# Tuning a nanobody against a YlxM / p13-like protein

The target is a putative helix-turn-helix protein, YlxM / p13 like, from Selenomonas.

Target sequence: MNQKSKDARSQLKRATRREFERLVYEAMLTPMQEHIIRLHIVKDVSVPIIAMRMALSETTVRNNLAAIYDKVAKI

Starting nanobody, numbered sequentially along the chain: QVQLVESGGGLVRTGGSLRLSCAASGSISGIPSMKWYRQAPGLQREWIATIFRSGRIRYASSVEGRFTGSRENEETVYLYLNNLEPEDTAVYYCEVLDPSTLEIYWGQGTQVTVSS

Backbone model:
Amino acid sequence: MNQKSKDARSQLKRATRREFERLVYEAMLTPMQEHIIRLHIVKDVSVPIIAMRMALSETTVRNNLAAIYDKVAKI
Amino acid sequence: QVQLVESGGGLVRTGGSLRLSCAASGSISGIPSMKWYRQAPGLQREWIATIFRSGRIRYASSVEGRFTGSRENEETVYLYLNNLEPEDTAVYYCEVLDPSTLEIYWGQGTQVTVSS
Repeated sequence: MNQKSKDARSQLKRATRREFERLVYEAMLTPMQEHIIRLHIVKDVSVPIIAMRMALSETTVRNNLAAIYDKVAKI
Repeated sequence: QVQLVESGGGLVRTGGSLRLSCAASGSISGIPSMKWYRQAPGLQREWIATIFRSGRIRYASSVEGRFTGSRENEETVYLYLNNLEPEDTAVYYCEVLDPSTLEIYWGQGTQVTVSS
């Protein structure tokens, strides 16, 4: 994960609720990506548990997290 | 209550240009995020451009290089449509997120029709 994506992840983690919702709106996330980021960042759910809950592979969850951070970095 | 009004649409020949505007009426606190979409009959709504609070603008690949967005002020943005083609025929909508309330507003749209 490059520095811009690490910065985006940090921004999401530190965001107020208003800031988080604005970032999600501006990033143009898919419905699946939005579900993943809310579980991971807001609810602090681990990748393995997200994968289990959503019937996805852990690789798919990680790939979508990377895509999410890339989209947020491009805001 | 906030209302968005899109305007500037019309009938234009292939190769022509139009300037669309989106103006908010009412009170929006701060600088909003604004998006342009379009919808042709029978098709899904298509994202065209986002004008971020920072002033930076992103475009969908289908229109990049031909369409240019700009922000005049906190309440008004423009979308300049250049080198128009019949495929650009659609109702064009703007959408606004109020940064303080997180409410999303959109208008009734403005029709763009491009003839051969």

All structures and binding outcomes here are computed predictions, and none has been measured.

## 1. Pro32Ser

The nanobody's Pro32, in CDR1, has no consistent contact with the target. With serine there, predicted affinity is lower, and the starting design remains the incumbent. The variant has no reliable pose, and the contacts do not explain the loss.

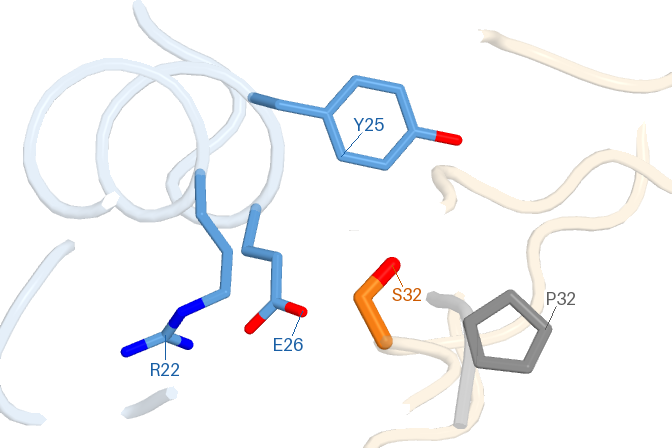
Pro32Ser near target Arg22, Tyr25 and Glu26, with the old side chain gray, the new one orange and target residues blue. Here and below, any dashes link polar atoms that lie close in one sampled model; the text counts only contacts that most of the models share.

## 2. Arg53Glu

Arg53, in CDR2, lies against target Arg22, putting two positive charges together. The variant is expected to be a stronger binder and becomes the incumbent. Glu53 forms a salt bridge with Arg22 and a backbone hydrogen bond to target Glu26. Turning repulsion into attraction probably explains the gain.

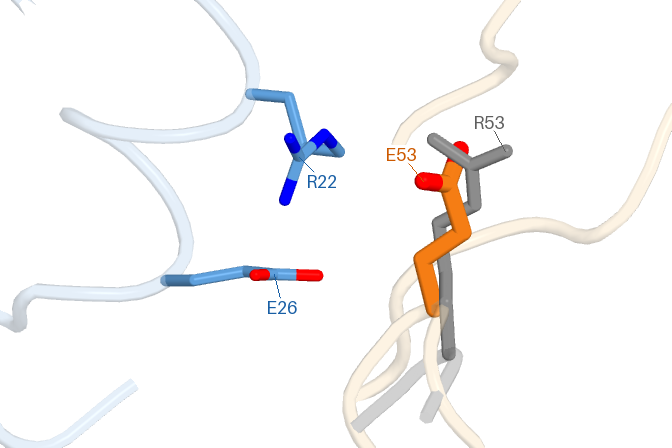
Arg53Glu with target Arg22 and Glu26.

## 3. Ile104Val

Ile104, in CDR3, rests on target Tyr25. Predicted affinity is essentially unchanged with valine, so isoleucine stays. Val104 still reaches the ring, suggesting that the extra carbon contributes little.

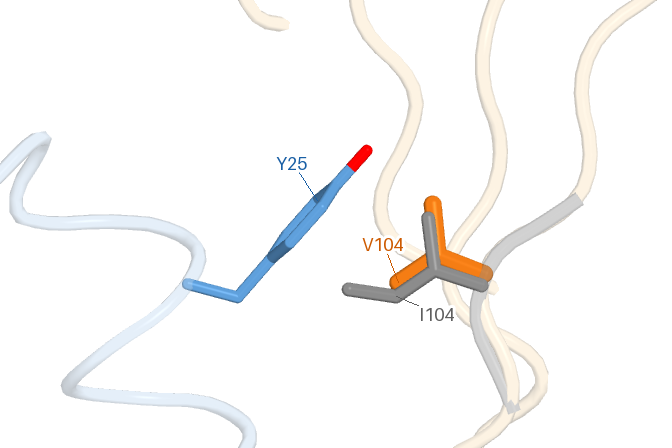
Ile104Val beside target Tyr25.

## 4. Leu97Gln

Leu97, in CDR3, packs against target Arg22 and Tyr25. The glutamine variant is expected to be a much weaker binder and is dropped. No convincing pose emerges; a polar amide is probably a poor substitute for leucine against an aromatic ring.

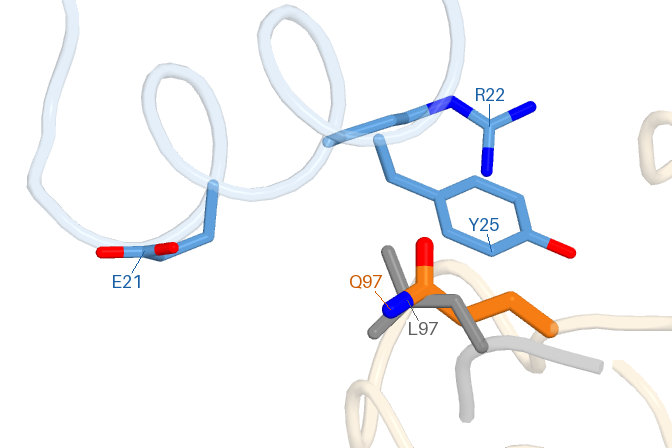
Leu97Gln with target Glu21, Arg22 and Tyr25.

## 5. Lys35Met, Phe52Asn and Glu95Ile

Lys35 (CDR1) hydrogen-bonds to the backbone of target Tyr25 and contacts both that residue and target Met28. Phe52 (CDR2) lies against target Glu26 and Ile75, while Glu95 (CDR3) hydrogen-bonds to Tyr25. Predicted affinity is far lower, and the incumbent stands. The pose is uncertain. Two hydrogen-bonding side chains and an aromatic ring go at once, so none can be singled out.

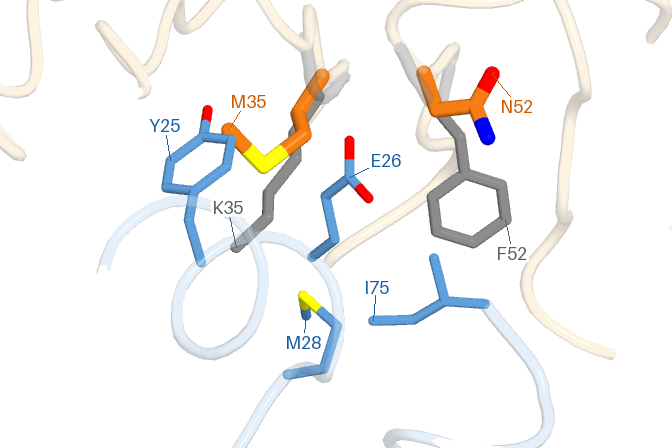
Lys35Met and Phe52Asn overlaid on the incumbent's pose, with target Tyr25, Glu26, Met28 and Ile75.

## 6. Thr50Ser

Thr50, in CDR2, only grazes target Met28. Serine gives higher predicted affinity and is carried forward. It too just brushes Met28, while nanobody Arg58 gains packing against target Lys74 and Leu102 loses contact with target Arg17. Removing a methyl group may let the interface settle slightly differently.

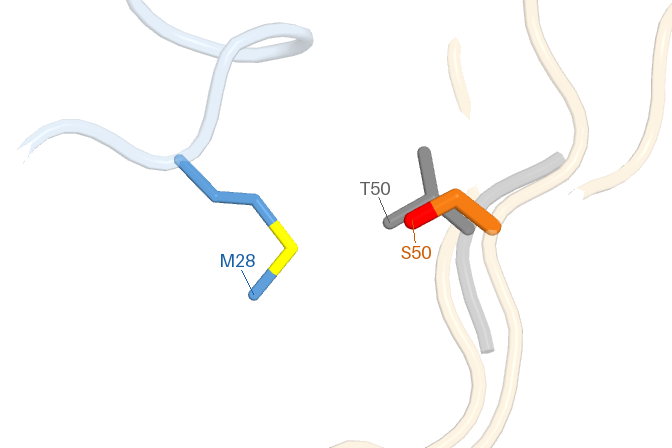
Thr50Ser beside target Met28.

## 7. Lys35Tyr

Lys35 still donates its hydrogen bond to the target's Tyr25 backbone and lies against Met28. With tyrosine, the nanobody is expected to be a far weaker binder, so lysine stays. The complex cannot be placed reliably. A rigid, neutral ring may be ill suited to the place of a flexible, charged chain.

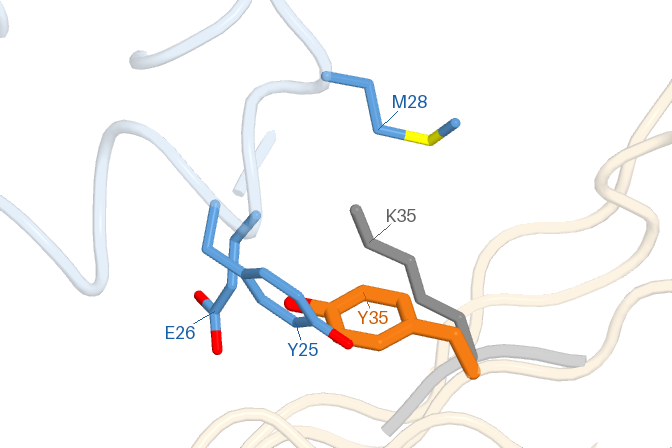
Lys35Tyr overlaid on the incumbent's pose, with target Tyr25, Glu26 and Met28.

## 8. Ser33Thr, Ser50Leu and Leu97Ile

Ser33 (CDR1) touches target Tyr25 and hydrogen-bonds to target Glu26. Ser50 grazes target Met28, and Leu97 meets target Arg22 and Tyr25. Predicted affinity is much lower, and all three mutations are discarded. There is no dependable pose, but added bulk at 33 and 50 or altered branching at 97 could crowd the interface.

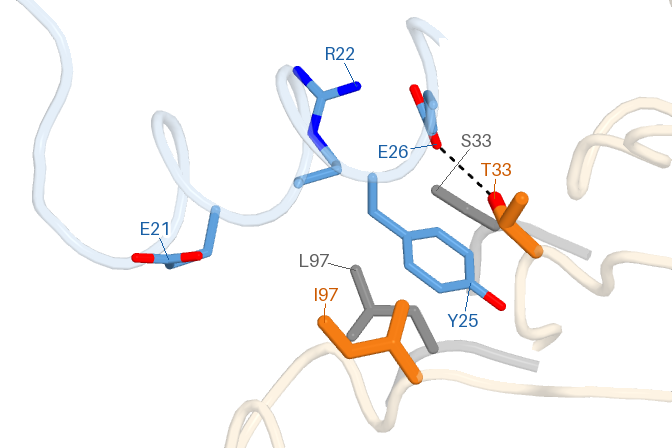
Ser33Thr and Leu97Ile with target Glu21, Arg22, Tyr25 and Glu26.

## 9. Pro32Ser, Arg58Lys and Ser100Asp

Pro32 has no lasting contact, Arg58 (CDR2) hydrogen-bonds to the backbone of target Lys74, and Ser100 (CDR3) skims target Arg18. This variant is expected to be a stronger binder and takes over as incumbent. Ser32 lightly touches target Arg18 and Arg22, Lys58 only brushes Lys74, and Asp100 holds no consistent contact. Extra negative charge near the target's arginines may help, but no mutation is isolated. Pro32Ser, unfavorable alone earlier, is tolerated in this setting.

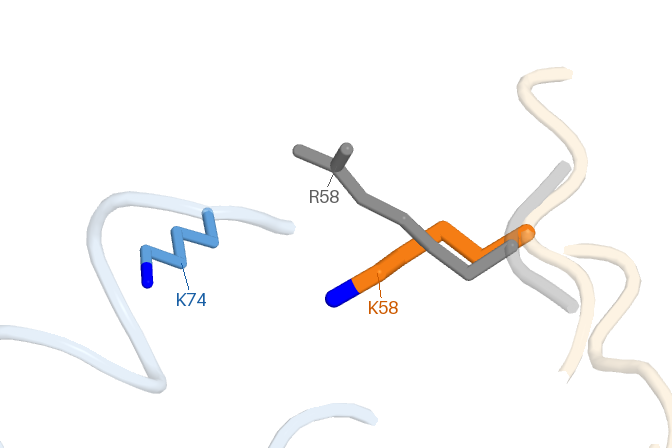
Arg58Lys beside target Lys74.

## 10. Met34Phe, Ser50Thr and Leu97Phe

Met34 (CDR1) and Ser50 make glancing contact with target Tyr25 and Met28 respectively, and Leu97 lies against target Arg22 and Tyr25. Predicted affinity is lower, so the incumbent holds. Phe97 keeps Tyr25 but trades Arg22 for target Glu21, Phe34 has no stable contact, and nanobody Glu95 loses a backbone hydrogen bond to Tyr25. The larger ring at 97 may shift the fit, though undoing the helpful Thr50Ser could also account for the loss.

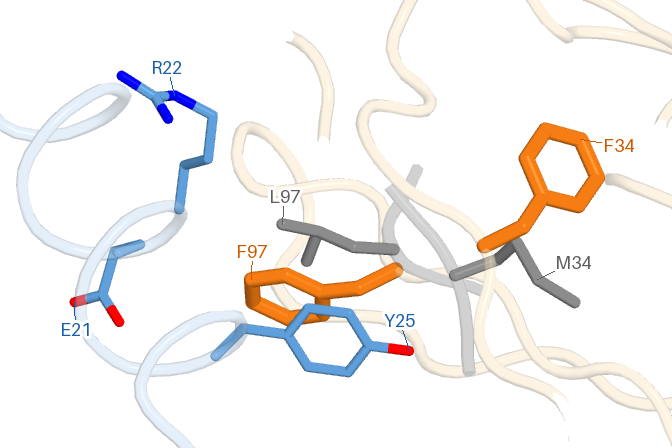
Leu97Phe and Met34Phe with target Glu21, Arg22 and Tyr25.

## 11. Ser33Gly, Phe52Arg and Glu53Lys

Ser33 hydrogen-bonds to target Glu26, Phe52 covers target Glu26 and Ile75, and Glu53 now forms salt bridges with target Arg18 and Arg22. The result is expected to be a much weaker binder and is set aside. No trustworthy pose is found. Lys53 presumably restores the repulsion seen with arginine, and losing the ring at 52 may add to the cost.

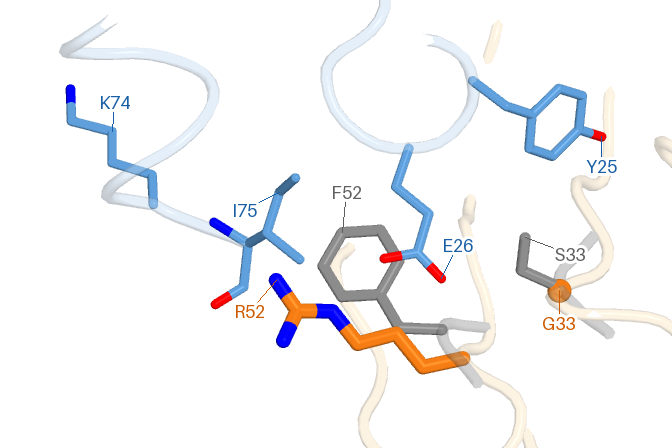
Phe52Arg and Ser33Gly overlaid on the incumbent's pose, with target Tyr25, Glu26, Lys74 and Ile75.

## 12. Ile31Leu, Ser33Gly and Ile104Lys

Ile31 (CDR1) has no regular target contact, Ser33 meets target Tyr25 and Glu26, and Ile104 rests on Tyr25. Predicted affinity is higher, making this the incumbent. Gly33 bonds to Glu26 through its backbone, Lys104 keeps the Tyr25 contact, and Leu31 remains unengaged. Nanobody Ser32 now packs against Tyr25, while Leu97 loses target Arg22. Glycine may let CDR1 sit closer, although the credit cannot be divided.

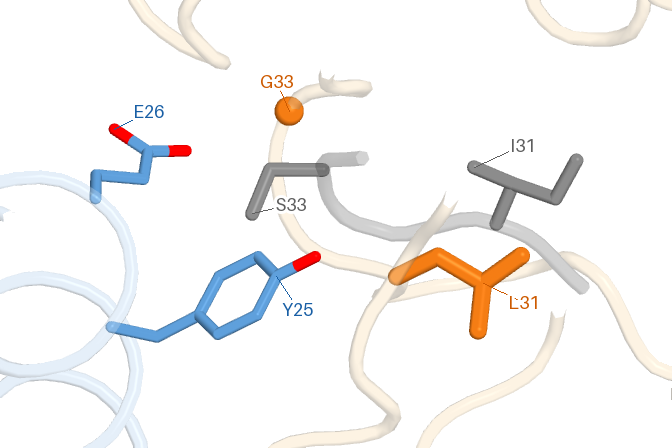
Ser33Gly and Ile31Leu with target Tyr25 and Glu26.

## 13. Glu103Gln

Glu103, in CDR3, does not consistently touch the target. Predicted affinity stays about level, and the mutation is not kept. Gln103 is equally uninvolved, so this charge seems to matter little.

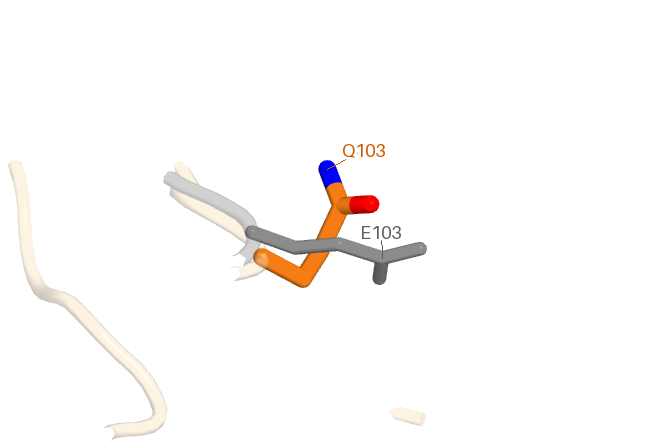
Glu103Gln, with no target residue close enough to draw.

## 14. Gly33Ile, Asp100Thr and Leu102Ile

Gly33 makes its backbone bond to target Glu26, Asp100 by now has a salt bridge with target Arg18, and Leu102 (CDR3) contacts target Glu21. The variant is expected to be a far weaker binder and goes no further. Its pose is unresolved. Crowding at 33 and loss of the salt bridge are both plausible causes.

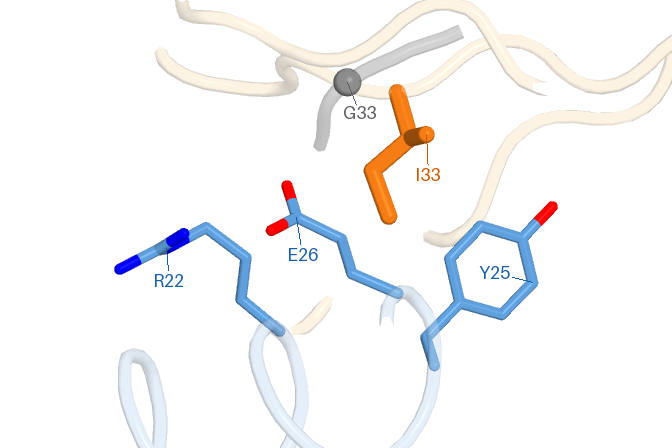
Gly33Ile with target Arg22, Tyr25 and Glu26.

## 15. Ile28Thr, Met34Phe and Glu103Gln

Ile28 and Met34 in CDR1, like Glu103, have no persistent target contact. Together the mutations give higher predicted affinity, and all three enter the incumbent. The new residues also stay clear of the target, so contacts do not explain the gain. Since Glu103Gln alone was neutral, an indirect effect on CDR1 is possible.

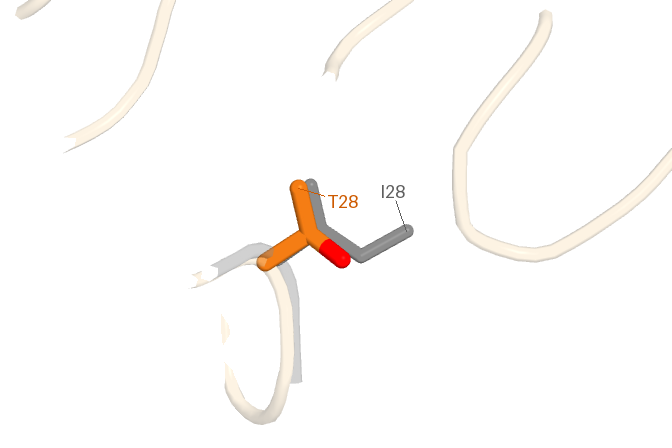
Ile28Thr, with no target residue close enough to draw.

## 16. Arg56Glu, Glu95Ser and Leu97Ser

Arg56 (CDR2) hydrogen-bonds to the backbone of target Ala73 and Ile75, while Glu95 and Leu97 both engage target Tyr25. Predicted affinity is far lower, leaving the incumbent in place. No credible pose remains. Glutamate cannot donate arginine's hydrogen bonds, and two serines probably leave Tyr25 poorly covered.

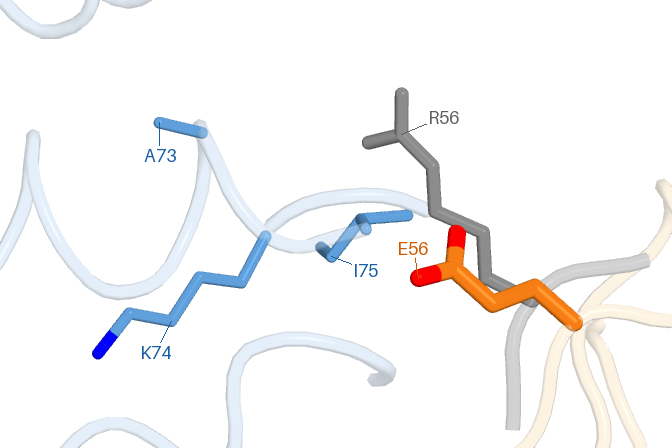
Arg56Glu overlaid on the incumbent's pose, with target Ala73, Lys74 and Ile75.

## 17. Leu97Gln, Pro99Gly and Lys104Ile

Leu97 and Lys104 lie against target Tyr25, and Pro99 (CDR3) against target Arg18 and Arg22. This combination is expected to be a much weaker binder and is rejected. Gln97 and Ile104 still reach Tyr25, but Gly99 only skims Arg18. Leu97Gln was costly alone, and losing proline's packing and rigidity may compound it.

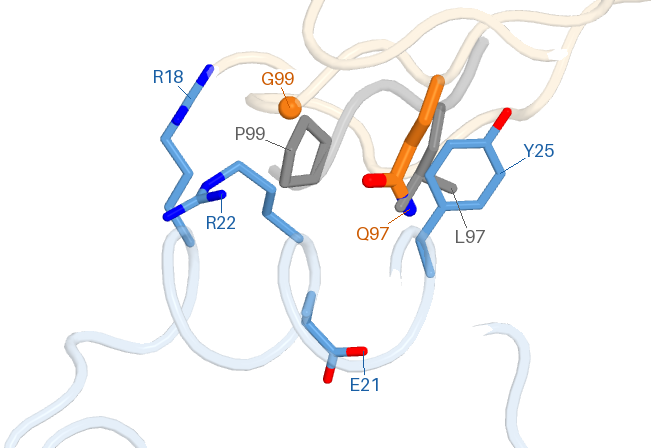
Leu97Gln and Pro99Gly with target Arg18, Glu21, Arg22 and Tyr25.

## 18. Lys35Tyr

In the current incumbent, Lys35 retains its contacts with target Tyr25 and Met28. Predicted affinity is again much lower with tyrosine, and lysine is kept. Tyr35 reproduces both the backbone hydrogen bond and the packing, but nanobody Glu95 no longer packs against Tyr25. That small change hardly explains so large a loss; lysine's charge or slimness may matter.

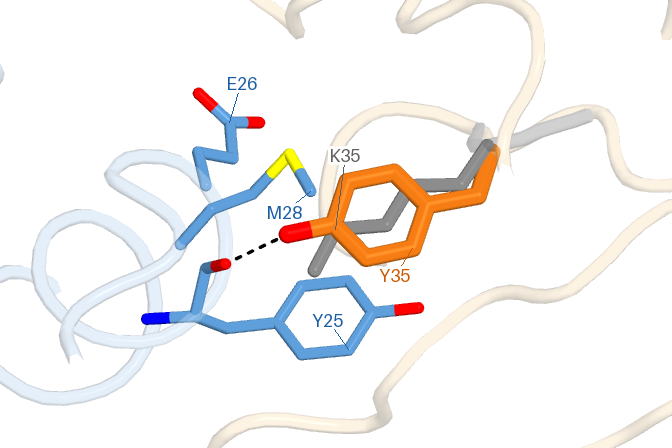
Lys35Tyr with target Tyr25, Glu26 and Met28.

## The resulting design

Variant 15 is the best overall. It has a confidently modelled interface and is expected to be a far stronger binder than the starting nanobody.

Its sequence: QVQLVESGGGLVRTGGSLRLSCAASGSTSGLSGFKWYRQAPGLQREWIASIFESGRIKYASSVEGRFTGSRENEETVYLYLNNLEPEDTAVYYCEVLDPDTLQKYWGQGTQVTVSS

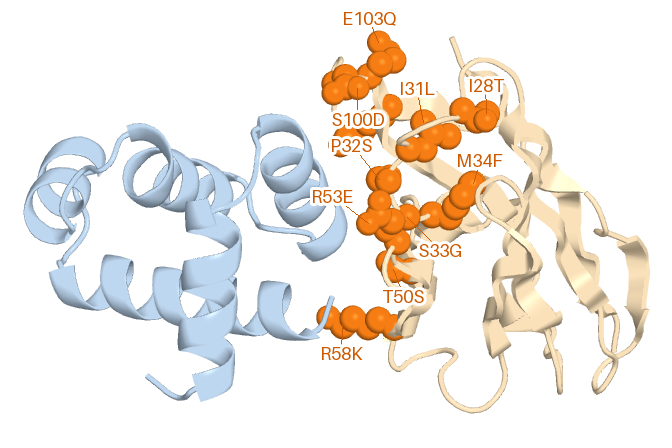
The final complex, with the target pale blue, the nanobody pale orange and side chains that differ from the start as orange spheres.

## What this target wants

The predictions favor a binder that surrounds the target's helical Tyr25. Nanobody Lys35 and Glu95 supply hydrogen bonds and Leu97 hydrophobic packing; every variant replacing any of them fares worse. Position 104 is more forgiving, reaching the ring as isoleucine, valine or lysine.

Target Arg22 and Arg18 appear to suit acidic partners, most clearly Glu53 and less certainly Asp100, with Pro99 packed alongside. Small side chains are favored at 33, facing target Glu26, and at 50, near target Met28, which framework Trp47 also contacts. At the target's C-terminal end, the modelled interface uses the ring of Phe52 and the hydrogen-bond donors of Arg56, though neither is tested alone.

The predictions argue against positive charge at 53, tyrosine at 35 and polar residues at 97, and more tentatively against bulk at 33 or 50.